Student: The target is a DUF3060 domain-containing protein, with the sequence MNRLTTTLLAFALAGLPTLSAQTGPGEIKITIPKIDVQVPGLTVNEDGTTHSVMDNHQTVTFDCKKEAVSIMGSHNQVTIKGDCTSVSIMGSHNTVTIEKVPTLSFMGSYNTVTVDTLGTASLMGSNNTLTWSKGQEGDPSVSNLGKDNTVTKAAE
The starting minibinder is SSNSMSIEEMMEMLDEEIDESIEYLKEALKKYPKLKVKLKDFKDLKKDLRKLMKEKKPDAKSILKIAKKMVNLNQKLAKEIAKMD

Computed backbone of the complex, before any changes:
């Protein structure tokens, strides 16, 4: 695998963060072997503790093992299971279903999120919809200070 | 095509969301004046982003670092508000 880094020093630049790394004058075409990602719709894990969903128009399910998730793309349908440390919604027009999360932050707009077990949420963006079912210890702490956001407790 | 965010799309998204975070923090400070997250924290981050937006070939790693800093600030803010409620 990593003999590729020496053979592909011209291609190792494409093996850095995303395929958007540019190495030529005005030309962005990067010819590299495809690096297979086992979970479609996930793109970047810079430090092993945070996953960023950077694609658009994807349907993805993610099972957290004590990671943080940031949803940066738009028009995604995301299902989040497992033990996330936090979820941050930064893109727009995403539909997200979360089993449980201690900290949820809305930084984008026009997102729809349903969460079963919620600790704390902050709705910092605009025109977001949050539906929660129960808190981790009593009712969740929700700060809805952004503009035109809606927070609703789910019907039983 | 449009299934992956470009560097430009990411910078535009971060620029708008930093502005929204600033407005959110202004409102939060009215209710919670003892918050340790400061407007300067977001304004400095916006300045760093705007500097990158003016470069001919902005480094993707630098932009993702800005995104991570913004997430960390917002998580800290959310936790501080929860403790004061």
């Amino acid at each position: 695998m990593n003999r590729l880094t020496t053979t592909l020093l011209a291609f190792a630049l494409a093996g850095l963060p995303t395929l958007s790394a540019q190495t030529g004058p005005g030309e962005i075409k990067i010819t590299i072997p495809k690096i297979d990602v086992q979970v479609p719709g996930l793109t970047v894990n810079e430090d092993g503790t945070t996953h960023s969903v950077m694609d658009n128009h994807q349907t993805v399910t993610f099972d957290c093992k004590k990671e943080a998730v940031s949803i940066m793309g738009s028009h995604n349908q995301v299902t989040i299971k497992g033990d996330c440390t936090s979820v941050s919604i930064m893109g727009s027009h995403n539909t997200v279903t979360i089993e449980k999360v201690p900290t949820l932050s809305f930084m984008g707009s026009y997102n729809t999120v349903t969460v079963d077990t919620l600790g704390t949420a902050s709705l910092m963006g605009s025109n977001n919809t949050l539906t929660w079912s129960k808190g981790q210890e009593g009712d969740p702490s929700v700060s809805n200070l952004g503009k035109d956001n809606t927070v609703t407790k789910a019907a039983e | 095509s449009s299934n992956s965010m470009s560097i430009e799309e990411m910078m535009e998204m971060l620029d708008e969301e930093i502005d929204e975070s600033i407005e959110y923090l202004k409102e939060a400070l009215k209710k919670y004046p003892k918050l340790k997250v400061k407007l300067k924290d977001f304004k400095d981050l916006k300045k760093d982003l705007r500097k990158l937006m003016k470069e001919k070939k902005p480094d993707a790693k630098s932009i993702l670092k800005i995104a991570k800093k913004m997430v960390n600030l917002n998580q800290k803010l959310a936790k501080e508000i929860a403790k004061m409620d």

Tutor: All structures and binding outcomes here are computed predictions, untested by experiment.

Student: What happens with p.Leu64Val and p.Ala67Lys in the binder's third helix?

Tutor: Leu64 rests on target Met54, and Ala67 grazes target Met72 and Met90. The pair is predicted to be strongly deleterious, and no reliable pose emerges. A charged lysine may suit these methionines poorly, but valine's part cannot be separated.

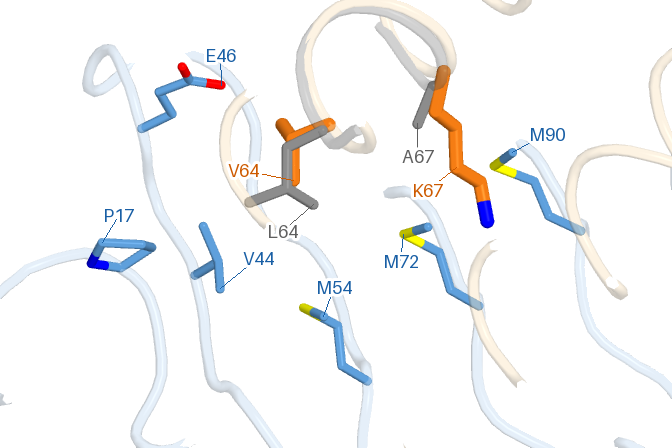
Swaps p.Leu64Val and p.Ala67Lys on the earlier pose near target Met54, Met72 and Met90, with old side chains gray, new ones orange and target residues blue. In every panel, a dashed line is a polar contact in that particular model; the text goes by what most predictions agree on, which may be fewer bonds.

Student: And p.Met5Trp, in the binder's opening loop?

Tutor: Met5 lies against target Met72 and Gly73 and forms a backbone hydrogen bond with target Met54. The predicted effect is strongly negative. No trustworthy pose results, perhaps because a rigid indole cannot fit where flexible methionine does.

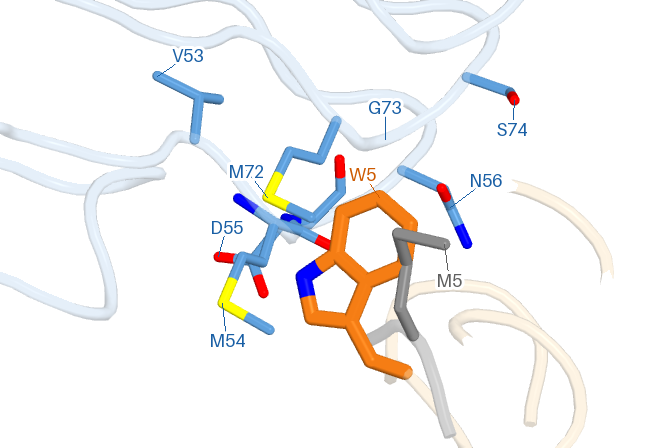
Swap p.Met5Trp on the earlier pose, beside target Met54, Met72 and Gly73.

Student: What about p.Glu17Ile in the first helix?

Tutor: Glu17 sits against target Met90 and Met107. The swap is predicted to strengthen binding greatly, making this design the incumbent. Isoleucine touches the same methionines, probably sparing the cost of burying a charge. The pose shifts, and binder Asn74 gains a hydrogen bond to target Ser105.

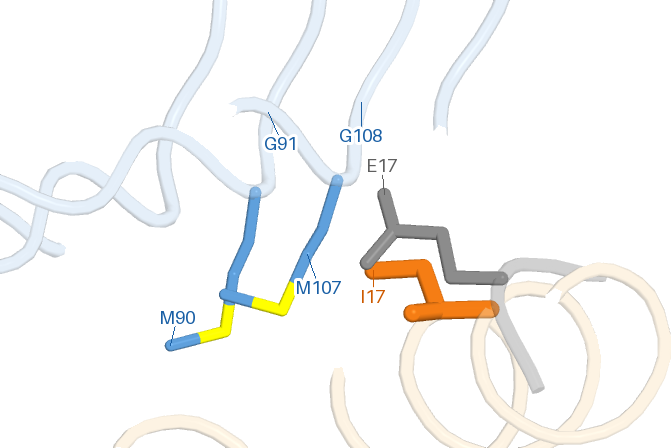
Swap p.Glu17Ile beside target Met90 and Met107.

Student: How does p.Glu8Gln with p.Ile17Phe compare?

Tutor: Glu8 has no lasting target contact, while Ile17 meets target Met90 and Met107. Together they are predicted to weaken binding sharply, leaving no dependable pose. The ring may be too bulky, though it is not tested alone.

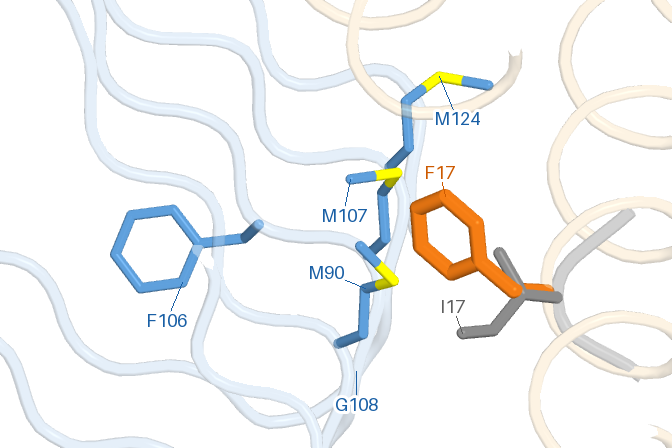
Swap p.Ile17Phe on the earlier pose, near target Met90 and Met107.

Student: What does p.Met70Gln do in the third helix?

Tutor: Met70 also leans on target Met90 and Met107. This step is predicted to be deleterious. Glutamine keeps only Met90, and in the shifted pose binder Ile17 loses Met107 too. A polar amide probably matches this greasy patch less well.

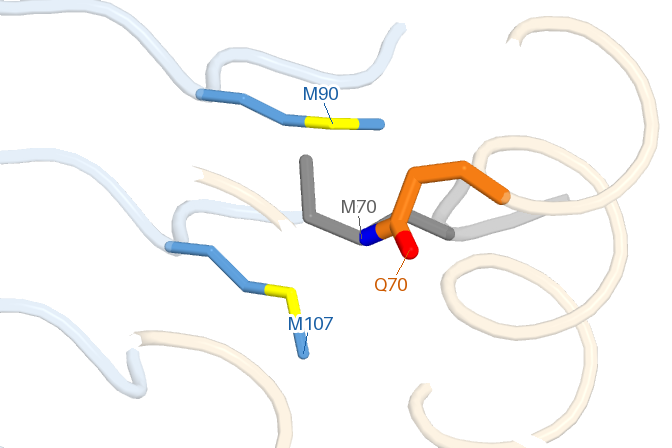
Swap p.Met70Gln beside target Met90 and Met107.

Student: And p.Ala78Leu with p.Ile81Ala, farther along that helix?

Tutor: Ala78 brushes target Thr120 and Ser122, and Ile81 nestles against target Ser143 and Leu145. The predicted effect is large and negative. Leu78 reaches target Ser122 and Met124, but Ala81 loses steady contact and the pose moves. Crowding at 78, lost packing at 81, or both could be responsible.

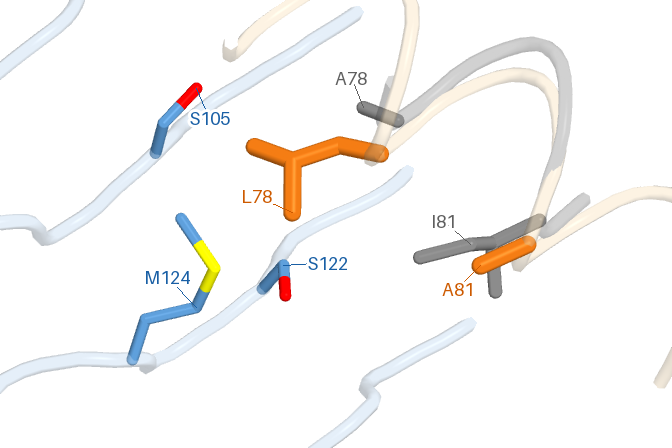
Swaps p.Ala78Leu and p.Ile81Ala, with the old binder laid onto the new pose, near target Ser105, Ser122 and Met124.

Student: What about p.Asp48Glu with p.Ala78Gly?

Tutor: Asp48, in the second helix, makes no steady target contact, and Ala78 skims target Thr120 and Ser122. The combination is predicted to be beneficial and becomes the incumbent. Glu48 stays off the target, while Gly78's backbone hydrogen-bonds to target Ser143. As the pose shifts, binder Asn74 gains target Ser122 and Met124, though binder Lys68 loses its salt bridge to target Asp47. Glycine may allow a closer approach, but neither swap is isolated.

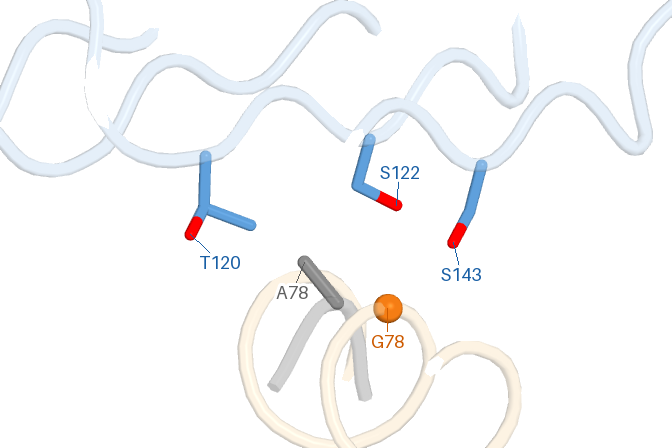
Swap p.Ala78Gly near target Thr120, Ser122 and Ser143.

Student: How do p.Ser2Gln and p.Lys54Gly fare?

Tutor: Ser2's backbone hydrogen-bonds to target Asn56, while binder Lys54, in the second helix, has no regular target contact. This step is predicted to strengthen binding, so both swaps join the incumbent. Gln2 only grazes target Asn56 and His57, and Gly54 makes no steady contact. Binder Asn74 gains a hydrogen bond to target Phe106's backbone, but the swapped residues' own contacts don't explain the gain.

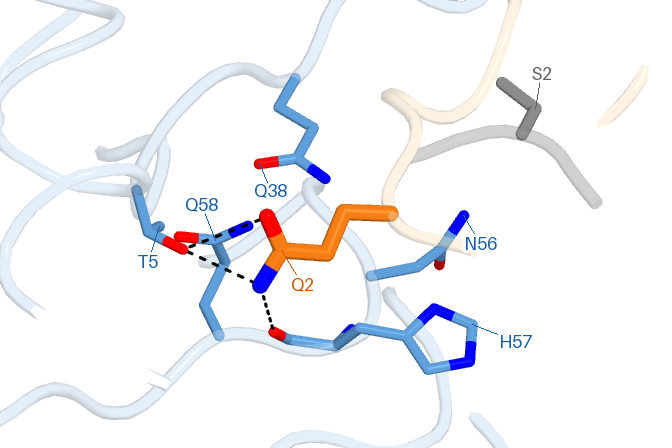
Swap p.Ser2Gln, with the old binder laid onto the new pose, near target Asn56 and His57.

Student: What comes of p.Ala67Leu?

Tutor: Ala67 now rests on target Met90. The swap is predicted to be highly deleterious. Leucine adds target Ser70 and Met72, but the pose shifts and binder Met5 loses its backbone bond and its packing on target Met72 and Gly73. The extra bulk seems to dislodge the opening loop.

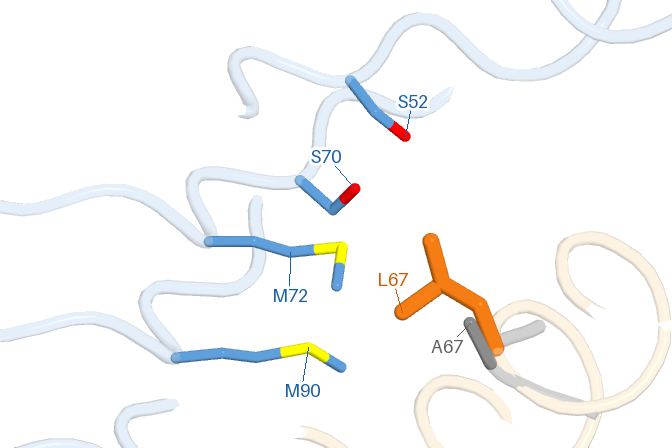
Swap p.Ala67Leu, with the old binder laid onto the new pose, near target Ser70, Met72 and Met90.

Student: And p.Leu64Ala with p.Leu77Met?

Tutor: Leu64 covers target Met54 and Met72, and Leu77, later in the same helix, covers target Met124 and Leu145. Predicted binding weakens greatly. Ala64 hardly reaches Met54, and Met77 keeps only Met124. Thinner hydrophobic packing at either site could account for it.

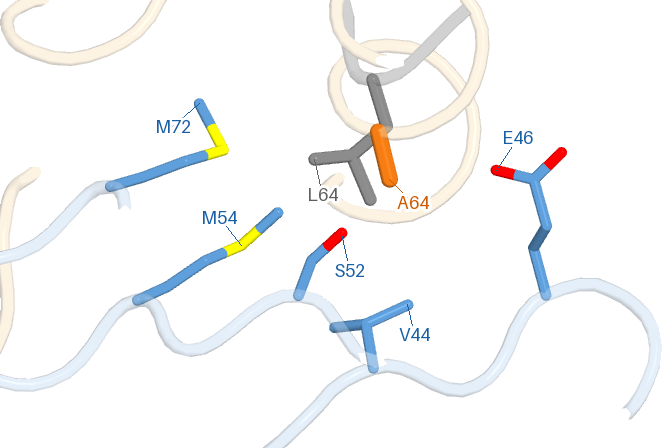
Swap p.Leu64Ala near target Val44, Ser52, Met54 and Met72.

Student: What about p.Gln2Ser with p.Ile17Met?

Tutor: Gln2 lightly touches target Asn56 and His57, and Ile17 sits on target Met90 and Met107. The predicted effect is strongly negative. Ser2 regains its backbone bond to Asn56 and Met17 keeps both methionines, yet binder Met13 and Leu14 lose target Met90. Branched isoleucine may brace this patch better, but reverting position 2 may also matter.

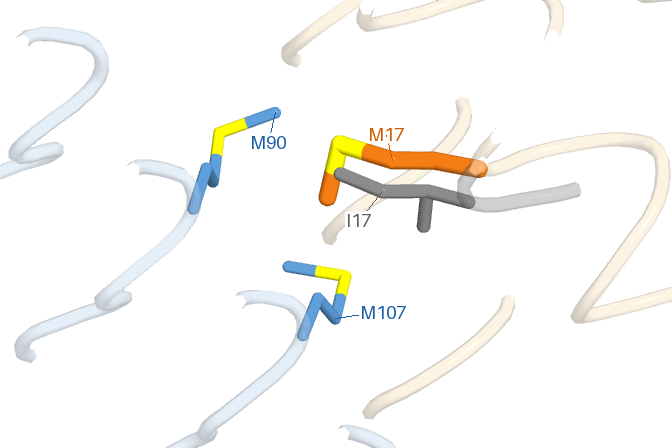
Swap p.Ile17Met beside target Met90 and Met107.

Student: How about p.Glu20Asp and p.Lys61Glu?

Tutor: Glu20, in the first helix, just brushes target Met107, and Lys61, in the third, grazes target Glu46. The pair is predicted to be neutral, so the incumbent stays. Asp20 loses contact, Glu61 puts a like charge near Glu46, and binder Leu64 slips off target Met54. Both swapped positions are probably too peripheral to matter much.

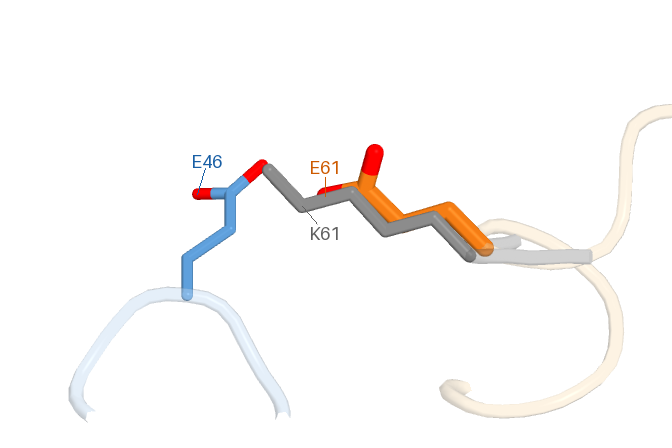
Swap p.Lys61Glu beside target Glu46.

Student: What happens with p.Ile7Glu and p.Asn74Arg?

Tutor: Ile7, in the first helix, has no steady target contact. Asn74 hydrogen-bonds to target Ser105, Ser122 and the Phe106 backbone, and lies against target Met107 and Met124. This step is predicted to weaken binding severely, with no credible pose. Long, charged arginine probably cannot reproduce that compact network, though Glu7 may contribute.

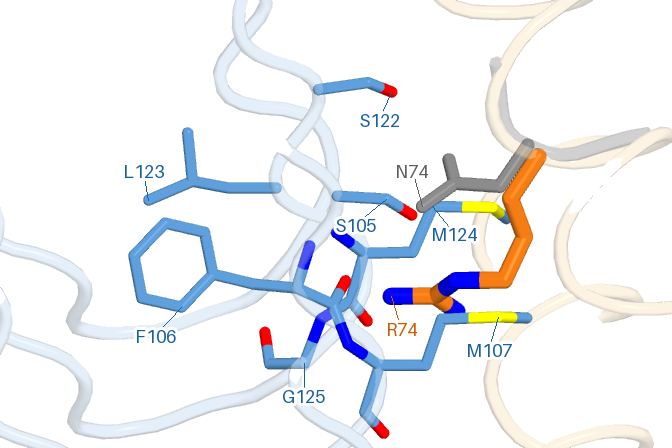
Swap p.Asn74Arg on the earlier pose, near target Ser105, Phe106, Met107, Ser122 and Met124.

Student: And p.Ala67Phe?

Tutor: Ala67 contacts target Met90. The predicted effect is negative. Phenylalanine adds target Met72, but binder Met5 loses its backbone bond and its contact with target Gly73. Crowding again seems likely, although the contacts don't explain why leucine fares worse.

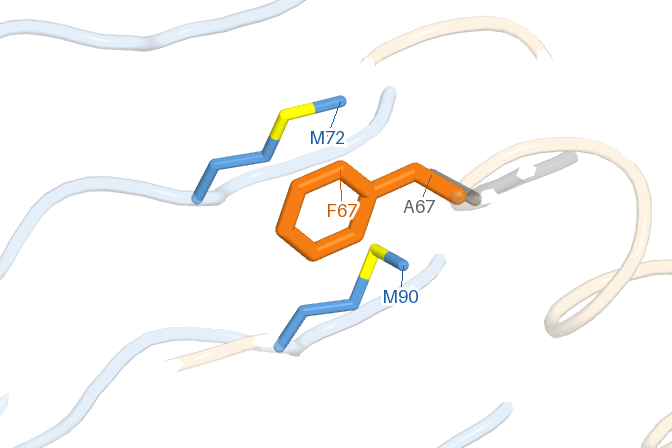
Swap p.Ala67Phe beside target Met72 and Met90.

Student: What about p.Ile17Val with p.Ala28Leu?

Tutor: Ile17 spans target Met90 and Met107, while Ala28, later in the first helix, skims target Leu145. These swaps are predicted to be deleterious. Val17 keeps only Met107, and Leu28 settles on Leu145 as binder Tyr24 loses it. Valine may be too short, or leucine may displace the tyrosine.

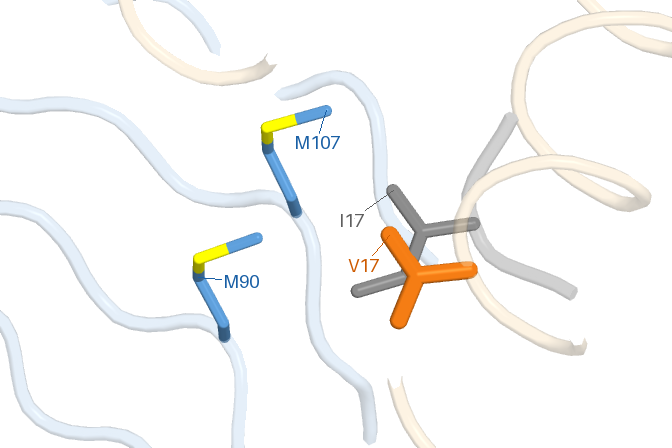
Swap p.Ile17Val beside target Met90 and Met107.

Student: Which design comes out best overall?

Tutor: The incumbent carrying p.Ser2Gln, p.Glu17Ile, p.Asp48Glu, p.Lys54Gly and p.Ala78Gly, which has a confidently modelled interface and is predicted to bind far better than the start. Its sequence is SQNSMSIEEMMEMLDEIIDESIEYLKEALKKYPKLKVKLKDFKDLKKELRKLMGEKKPDAKSILKIAKKMVNLNQKLGKEIAKMD

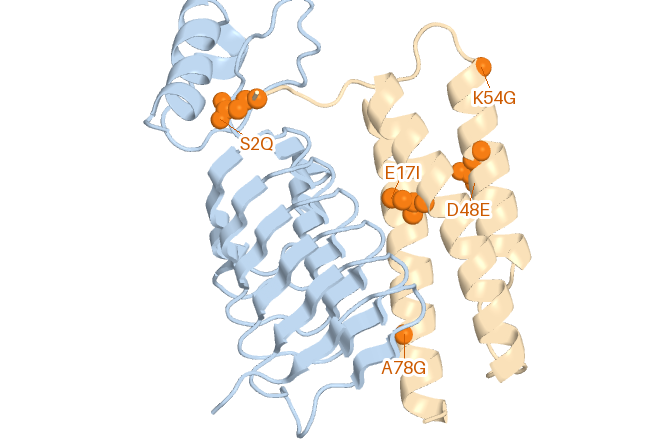
The final complex, with the target pale blue, the binder pale orange and side chains that differ from the start as orange spheres.

Student: So what does this target want from a binder?

Tutor: The predictions favor medium-sized hydrophobic side chains over the target's Met54, Met72, Met90, Met107, Met124 and Leu145. On the binder, that means Met5, Ile17 and Met70, each supported by a lone swap, and probably Leu64, Leu77 and Ile81, which change only in pairs. Met10, Met13, Leu14, Tyr24 and Val71 add packing but are untested.

They also favor backbone pairing between the binder's opening loop and target Met54 and Asn56, asparagine at binder position 74 to meet target Ser105 and Ser122, alanine at 67 and probably glycine at 78. They disfavor extra bulk at binder positions 5 and 67, and charged or polar groups at 17 and 70. A larger side chain that gains contacts can still cost its neighbors theirs.